# Mutating a minibinder along a strand edge of CcmA

CcmA, a bacterial protein involved in cell shape determination, poses a mixed chemical problem at this site. An exposed strand edge offers backbone groups that need hydrogen-bond partners, while aromatic and aliphatic side chains lie close to polar, charged loops. A binder has to pair with the backbone and cover the greasy surface without stranding a charge away from water.

Target sequence: MGKDDFNAFLGKGTHYEGKLVFQGTVRLDGSFNGEIDSQGTLVVGQDAEVKGNISVEQLMVSGKIEGEVKVANRAVFYKGAQFLGNLETSVLVVEEGAKIHGQVSMKTGGKIESPETM

Starting binder sequence: GEREETFTVKLKNGRYAKYKIKLKVFDVKEINDDYLRLRVIMTWYREDENEPAVAYLYMYVRKSDLSGNFDPDNVEKEIVEMVVEEFKRFRQ

The predicted pose of the binder on its target:
Amino acid sequence: MGKDDFNAFLGKGTHYEGKLVFQGTVRLDGSFNGEIDSQGTLVVGQDAEVKGNISVEQLMVSGKIEGEVKVANRAVFYKGAQFLGNLETSVLVVEEGAKIHGQVSMKTGGKIESPETM
Amino acid sequence: GEREETFTVKLKNGRYAKYKIKLKVFDVKEINDDYLRLRVIMTWYREDENEPAVAYLYMYVRKSDLSGNFDPDNVEKEIVEMVVEEFKRFRQ
């Protein structure tokens, strides 16, 4: 699933508070505080700042996330991405220049992949 | 009420995709001189998918981005227009 292939968009310049529930793929470019719950993919854009609890199947991050994040399958942190908090995932890909602070828990059988194998 | 808008976006690969958004504004509150807080449900659909995205949100929007008529029905119309236009600009 590419970053361009999404079925919903929460744009920048607006602050959102609440709950986002979806299947498929959502791109979030604004600031968000609350809960995100999906069996799909969340794309966090370069200018986005997300706080709270996130539960998704796949996560692609270029912006900032702070909080409790559970990713059932794959989390990718691109160059410039910042994370603060607790992350649980089966696969973790971290590009050079991404910053992850806090705890990372790998599910049983999980692995960490180099950005170049993406 | 609830507003619904169907629109088409030209993707970066040159193809067109059809989307639908449903949006309902339950409440409009002036929180200061510059901002409104909206209580909103948004639902997005993509034409060839049956997996909607649903958001239960407070949205904080600038008063200057709106016409000044803060009746929920009018705000609903203006927010739908704003969301659709921002989505189209992103895809350009």
């Amino acid at each position: 699933m590419g970053k361009d292939d999404f079925n919903a968009f929460l744009g920048k310049g607006t602050h959102y508070e609440g709950k986002l529930v979806f299947q498929g793929t959502v791109r979030l470019d604004g600031s968000f505080n609350g809960e995100i719950d999906s069996q799909g993919t969340l794309v966090v854009g370069q200018d986005a700042e997300v706080k709270g609890n996130i539960s998704v199947e796949q996560l692609m991050v270029s912006g900032k996330i702070e909080g409790e994040v559970k990713v059932a399958n794959r989390a990718v942190f691109y160059k410039g991405a910042q994370f603060l908090g607790n992350l649980e995932t089966s696969v973790l890909v971290v590009e050079e220049g991404a910053k992850i602070h806090g705890q990372v828990s790998m599910k049983t059988g999980g692995k960490i992949e180099s950005p170049e194998t993406m | 009420g609830e507003r619904e808008e169907t629109f088409t976006v030209k993707l970066k690969n040159g193809r067109y995709a059809k989307y639908k958004i449903k949006l309902k504004v339950f409440d409009v509150k002036e929180i200061n001189d510059d901002y409104l807080r909206l209580r909103v449900i948004m639902t997005w659909y993509r034409e060839d998918e049956n997996e909607p995205a649903v958001a239960y949100l407070y949205m904080y929007v600038r008063k200057s981005d709106l016409s000044g008529n803060f009746d929920p029905d009018n705000v609903e119309k203006e927010i739908v227009e704003m969301v659709v236009e921002e989505f189209k600009r992103f895809r350009q």

Every structure and binding outcome here comes from computation, not from experiment.

The 92-residue minibinder pairs its strand 4 with the target backbone from His15 to Val21. Binder strands 2 and 3 and helix 1 mainly meet the target's N-terminal segment, from Asp4 to Lys12. Each round mutates the current lead, meaning the best binder so far, which at first is the starting design.

## Round 1: Tyr56Glu

Binder Tyr56, on strand 4, pairs through its backbone with target Lys19. Under Tyr56Glu, predicted affinity holds steady, and the lead is unchanged. Glutamate keeps the pairing but forms no salt bridge with the lysine, suggesting that the main chain does the work here.

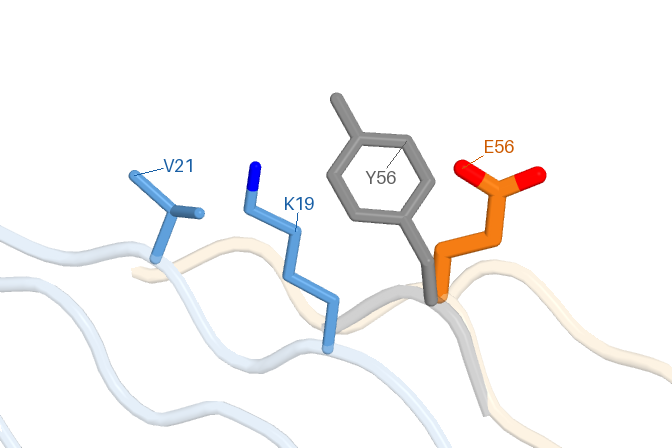
Tyr56Glu, with the old side chain in gray, the new one in orange, and target Lys19 and Val21 in blue. Dashes in these pictures mark polar contacts in a single prediction; only those that persist from model to model count as bonds in the text.

## Round 2: Trp44Tyr

Binder Trp44, on strand 3, rests against target Ala8 and Leu10. With Trp44Tyr, modelled binding weakens, so tryptophan stays. Tyrosine still touches target Ala8 and hydrogen-bonds to the backbone of target Phe9, but no longer reaches Leu10. The polar bond probably cannot repay the lost nonpolar coverage.

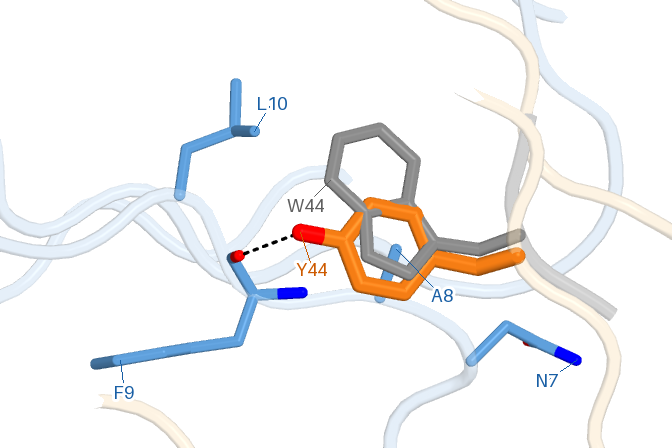
Trp44Tyr beside target Asn7, Ala8, Phe9 and Leu10.

## Round 3: Val54Phe

Binder Val54, on strand 4, shares a backbone hydrogen bond with target Val21. Set against the current lead, the Val54Phe variant is indistinguishable in predicted binding and is not kept. The pairing persists and binder Pro52 and Leu57 gain contacts, but the ring itself finds no partner, which may explain the tie.

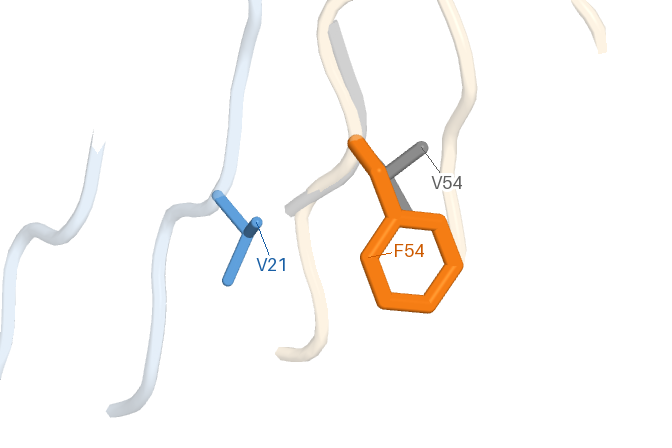
Val54Phe opposite target Val21.

## Round 4: Ala55Glu

Binder Ala55, on strand 4, only grazes target Lys19 and Leu20. Under Ala55Glu, computed affinity goes down, and alanine is retained. Glutamate merely brushes target Lys19, and the backbone bond between binder Val54 and target Val21 disappears. A larger, charged group near the target's leucine plausibly disturbs the strand pairing.

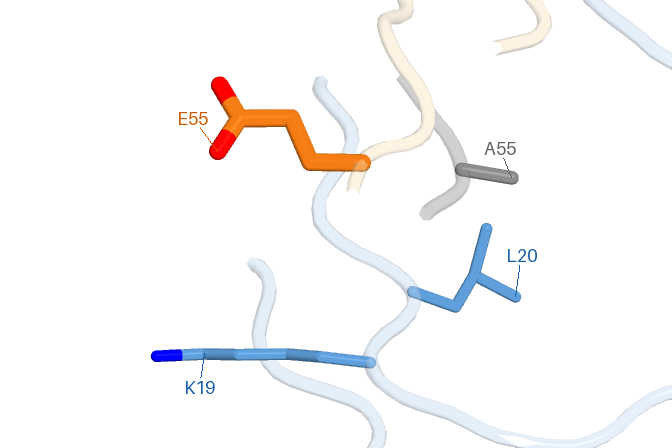
Ala55Glu near target Lys19 and Leu20.

## Round 5: Tyr19Trp

Binder Tyr19, on strand 2, hydrogen-bonds to the backbone of target Phe6 and leans on target Asn7. With Tyr19Trp, predicted binding holds steady, so the lead keeps tyrosine. Tryptophan bonds to the backbone of target Asn7 instead, apparently an even trade.

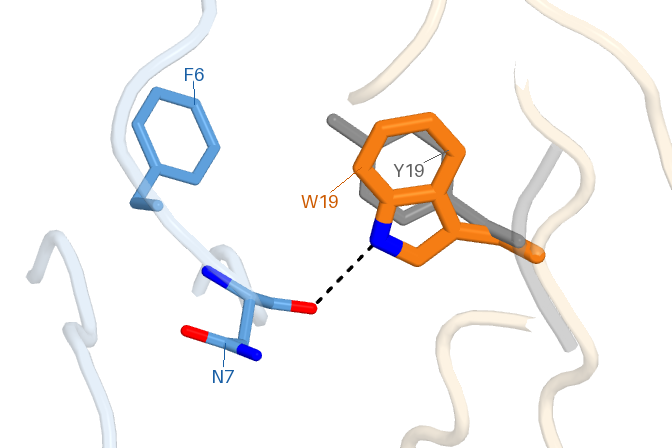
Tyr19Trp alongside target Phe6 and Asn7.

## Round 6: Glu51Leu

Binder Glu51, on strand 4, lies against target Gln23. Compared with the current lead, the Glu51Leu variant shows superior modelled binding and becomes the new lead.

Leucine contacts target Asn7 and Gly24, and its backbone hydrogen-bonds to that asparagine. Binder Pro52 now pairs with and rests on target Gln23, while binder Leu57 reaches target Gly18. An uncharged side chain may settle more easily between these target loops, letting the strand pairing extend.

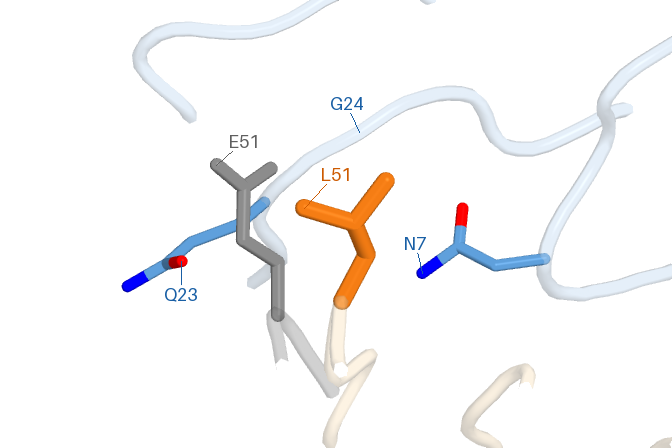
Glu51Leu among target Asn7, Gln23 and Gly24.

## Round 7: Trp44Leu

In the current lead, binder Trp44 sits against target Ala8. Under Trp44Leu, predicted affinity falls sharply, and the mutation is dropped. Leucine still touches that alanine, but binder Pro52, Ala53 and Leu57 lose their packing with target Gln23, Phe22 and Gly18, respectively. The bulky indole seems to support the fit of neighbouring strand 4.

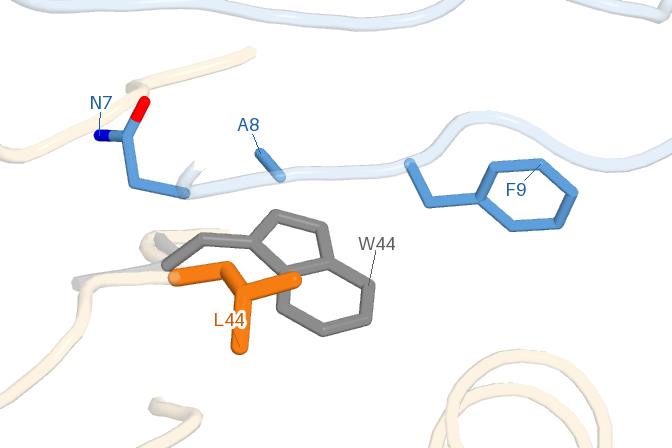
Trp44Leu with target Asn7, Ala8 and Phe9.

## Round 8: Val61Ile

Binder Val61, on strand 4, is just within reach of target Thr14. With Val61Ile, computed binding is about the same, and valine stays. Isoleucine meets the threonine more fully, but losses elsewhere may offset this, including the salt bridge from binder Arg46 to target Asp5.

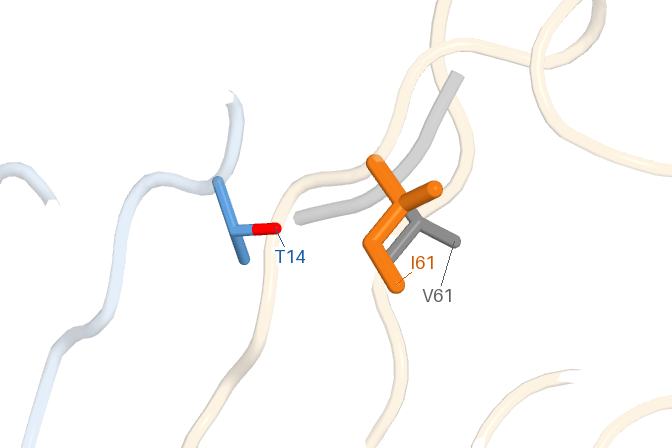
Val61Ile next to target Thr14.

## Round 9: Val54Phe

Val54Phe recurs, now in the lead carrying Leu51, where binder Val54 still pairs with target Val21. The variant's predicted binding cannot be told apart from the lead's, and it is set aside. The backbone bond remains, and binder Leu57 adds contacts with target Glu17 and Phe32. In both backgrounds, the ring appears to contribute little.

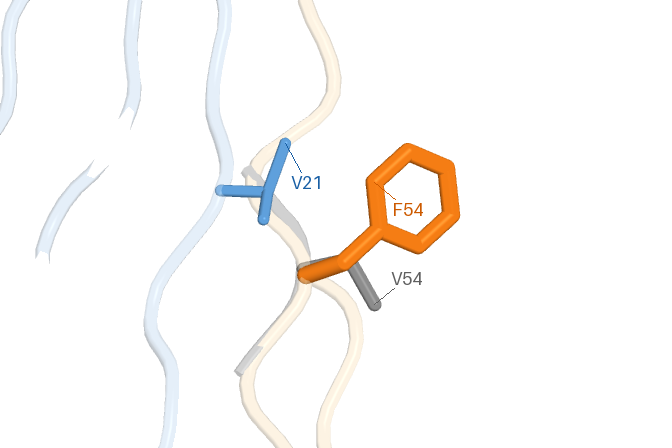
Val54Phe facing target Val21.

## Round 10: Lys12Arg

Binder Lys12, in a loop, touches target Asp4. Under Lys12Arg, modelled affinity holds level, leaving the lead as it is. Arginine touches target Lys3 instead, and binder Phe87 loses contact with target Ala8. Neither basic residue forms a salt bridge, so this loop contact is probably peripheral.

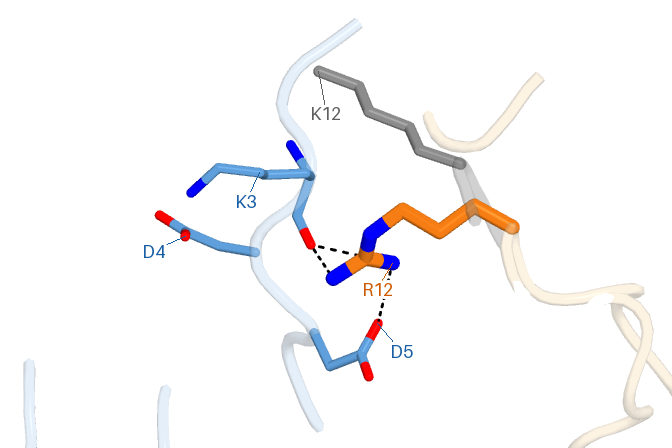
Lys12Arg near target Lys3, Asp4 and Asp5, with the old binder superimposed on the new pose.

## Round 11: Leu57Tyr

Binder Leu57, on strand 4, nestles against target Tyr16 and Gly18. With Leu57Tyr, predicted binding weakens greatly, so leucine remains. Tyrosine keeps only the Tyr16 contact, and binder Leu51, Pro52 and Phe87 all lose packing, although binder Trp44 gains target Phe9. A rigid, polar-tipped ring likely fits this space poorly and shifts the wider interface.

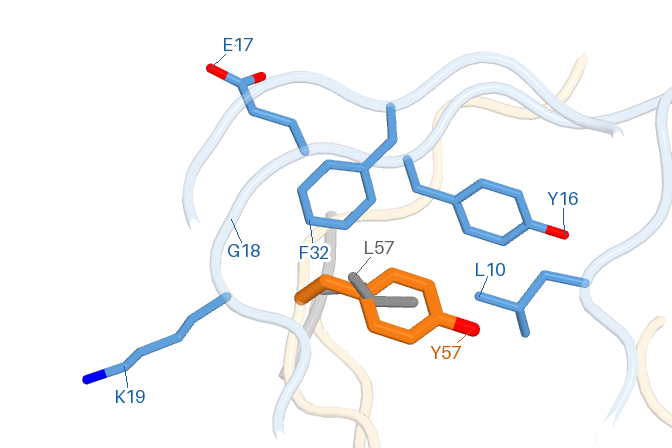
Leu57Tyr amid target Leu10, Tyr16, Gly18 and Phe32.

## Round 12: Leu11Ser

Binder Leu11, on strand 1, skims target Asp4 and Asp5. Set beside the current lead, the Leu11Ser variant is equivalent in computed binding and is not adopted. Serine contacts target Asp4 while some strand 4 packing slips, perhaps cancelling any benefit of a polar group by the acidic loop.

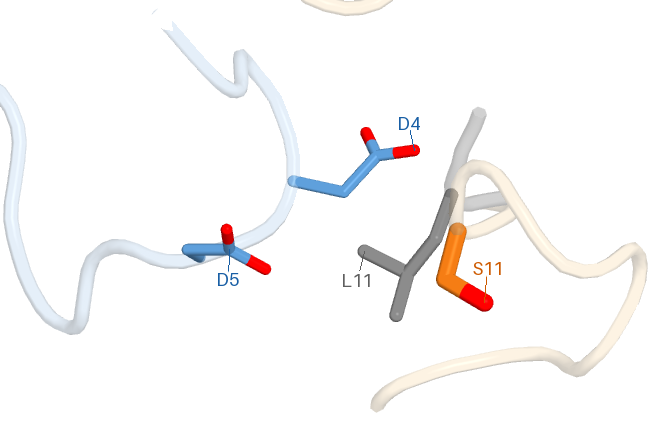
Leu11Ser beside target Asp4 and Asp5.

## Round 13: Trp44Val

Trp44Val puts a short, branched side chain where binder Trp44 meets target Ala8. Under this mutation, expected affinity drops steeply, and tryptophan stays. Valine retains the alanine contact, but binder Pro52 and Leu57 lose their packing with target Gln23 and Gly18. Together with the tyrosine and leucine results, this suggests that the position needs the indole's broad surface.

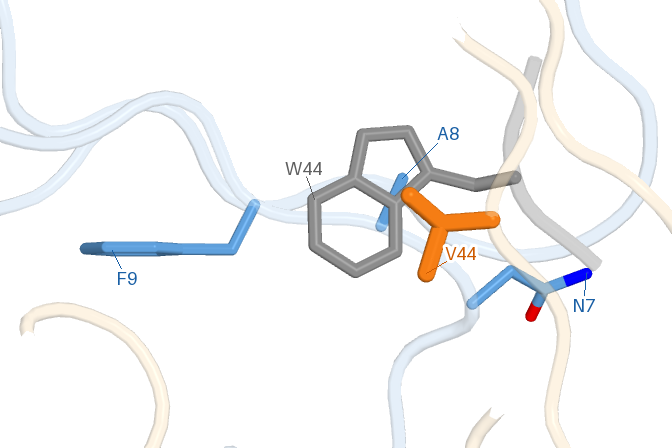
Trp44Val by target Asn7, Ala8 and Phe9.

## Round 14: Phe90Ala

Binder Phe90, on helix 1, contacts target Phe6, Phe9 and Arg27. With Phe90Ala, predicted binding improves, and Glu51Leu/Phe90Ala becomes the lead.

Alanine touches only target Phe9. Binder Phe87 gains contact with target Asn7, while binder Leu51 stops packing against it. Removing the ring may relieve crowding and let the helix seat better, though the contacts alone do not explain the gain.

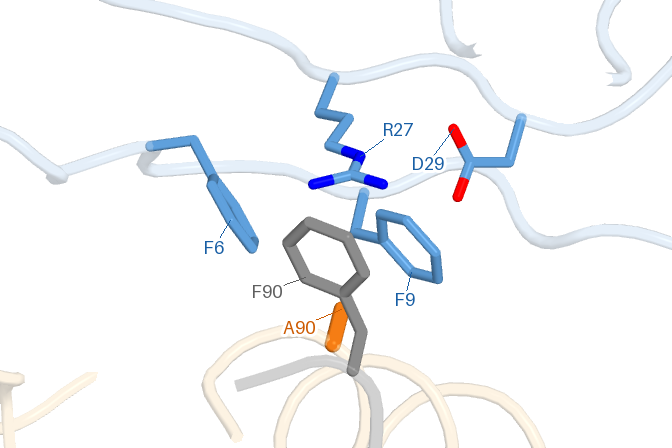
Phe90Ala with target Phe6, Phe9, Arg27 and Asp29.

## Round 15: Glu86Trp

Binder Glu86, a helical turn from Ala90, rests on target Phe9. Against the current lead, the Glu86Trp variant has inferior modelled binding and is discarded. Tryptophan spreads over target Phe9, Gly11 and Thr14, while binder Tyr19 loses its packing with target Asn7. Despite the wider local contact, the added bulk may nudge the target's N-terminal segment out of place.

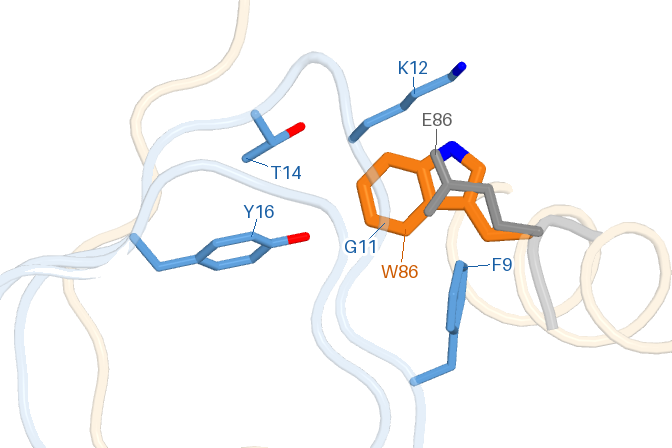
Glu86Trp near target Phe9, Gly11, Lys12, Thr14 and Tyr16.

## Round 16: Pro52Glu

Binder Pro52, on strand 4, pairs with the backbone of target Gln23 and lies against that residue. Under Pro52Glu, predicted affinity goes up, and the mutation joins the lead.

Glutamate keeps the pairing and adds a hydrogen bond from its own backbone to target Gln23. Binder Arg46 and Leu51 now pack against target Asn7, and binder Ala55 against target Leu20. Some contacts go, including the hydrogen bonds from binder Leu51 to target Asn7 and from binder Arg91 to target Asp4. Proline lacks an amide hydrogen and restricts the chain, so the gain probably comes from freeing the backbone more than from adding charge.

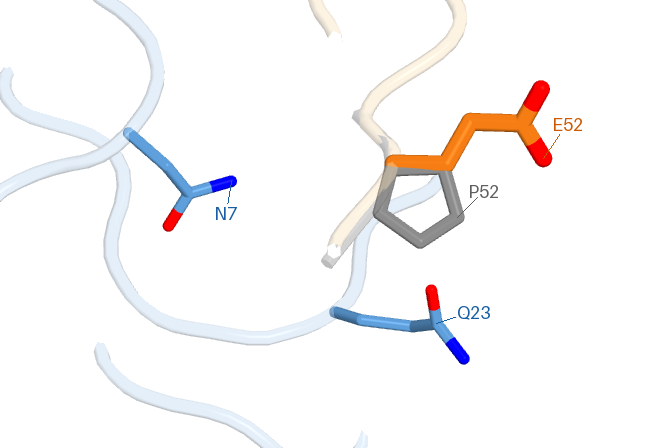
Pro52Glu alongside target Asn7 and Gln23.

## Round 17: Tyr58Lys

Binder Tyr58, on strand 4, pairs through its backbone with target Glu17. With Tyr58Lys, computed binding holds steady, and tyrosine is kept. Lysine preserves the pairing without forming a salt bridge, and binder Leu57 loses target Gly18. Here too, the main chain seems to matter most.

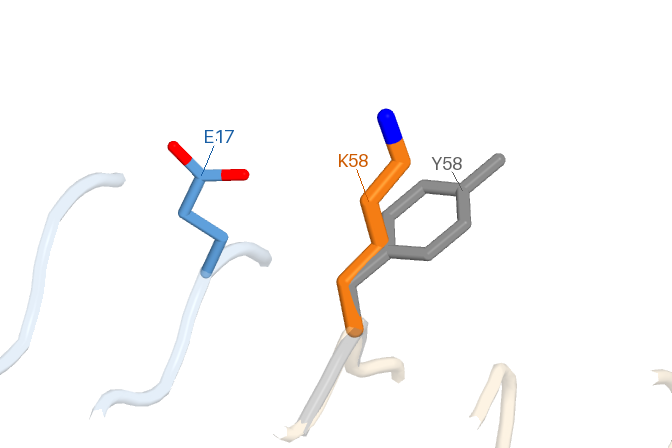
Tyr58Lys opposite target Glu17.

## Round 18: Arg62Leu

Binder Arg62, on strand 4, touches target Gly13. The Arg62Leu variant matches the current lead in predicted binding and is not carried forward. Leucine scarcely reaches the glycine, while binder Arg91 regains its bond to the backbone of target Asp4. The contact at binder position 62 is probably dispensable.

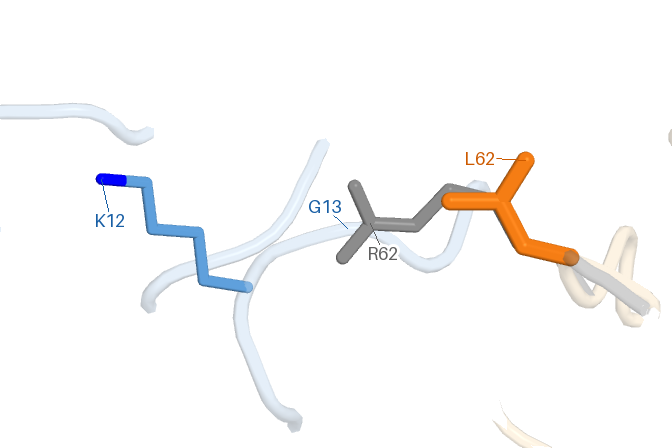
Arg62Leu near target Lys12 and Gly13.

## Final design: Glu51Leu/Pro52Glu/Phe90Ala

The best design overall is Glu51Leu/Pro52Glu/Phe90Ala. Its predicted binding is far better than that of the starting design, and its interface is modelled with confidence.

Final binder sequence: GEREETFTVKLKNGRYAKYKIKLKVFDVKEINDDYLRLRVIMTWYREDENLEAVAYLYMYVRKSDLSGNFDPDNVEKEIVEMVVEEFKRARQ

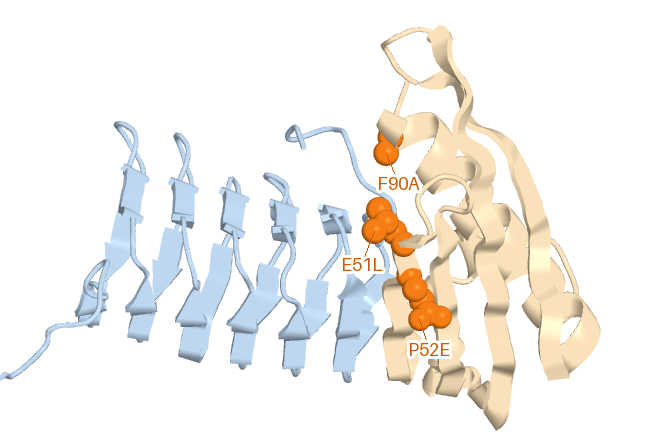
The whole final complex, with the target in pale blue, the binder in pale orange and the Glu51Leu/Pro52Glu/Phe90Ala side chains as orange spheres.

## What CcmA wants from a binder

The predictions favor a long, unbroken strand pairing, in which binder positions 52, 54, 56, 58 and 60 bond to the backbones of target Gln23, Val21, Lys19, Glu17 and His15, respectively. Binder positions 54, 56 and 58 tolerate the substitutions tried, and complementary charges at 56 and 58 bring no predicted gain. At one end of the binder strand, the models prefer nonpolar leucine at 51 and glutamate at 52, the latter probably for its free backbone amide.

Around that strand, they favor side chains of well-matched size: binder Trp44 over target Ala8 and Leu10, binder Leu57 against target Tyr16, Gly18 and Phe32, and a small binder Ala55 beside target Leu20. On the helix, binder Phe87 and a small Ala90 cover target Phe6 and Phe9. Binder Arg46 and Arg91 form salt bridges with target Asp5, although neither these arginines nor Phe87 is tested by mutation.

The predictions argue against shrinking binder Trp44, and against placing glutamate at 55, tyrosine at 57 or tryptophan at 86.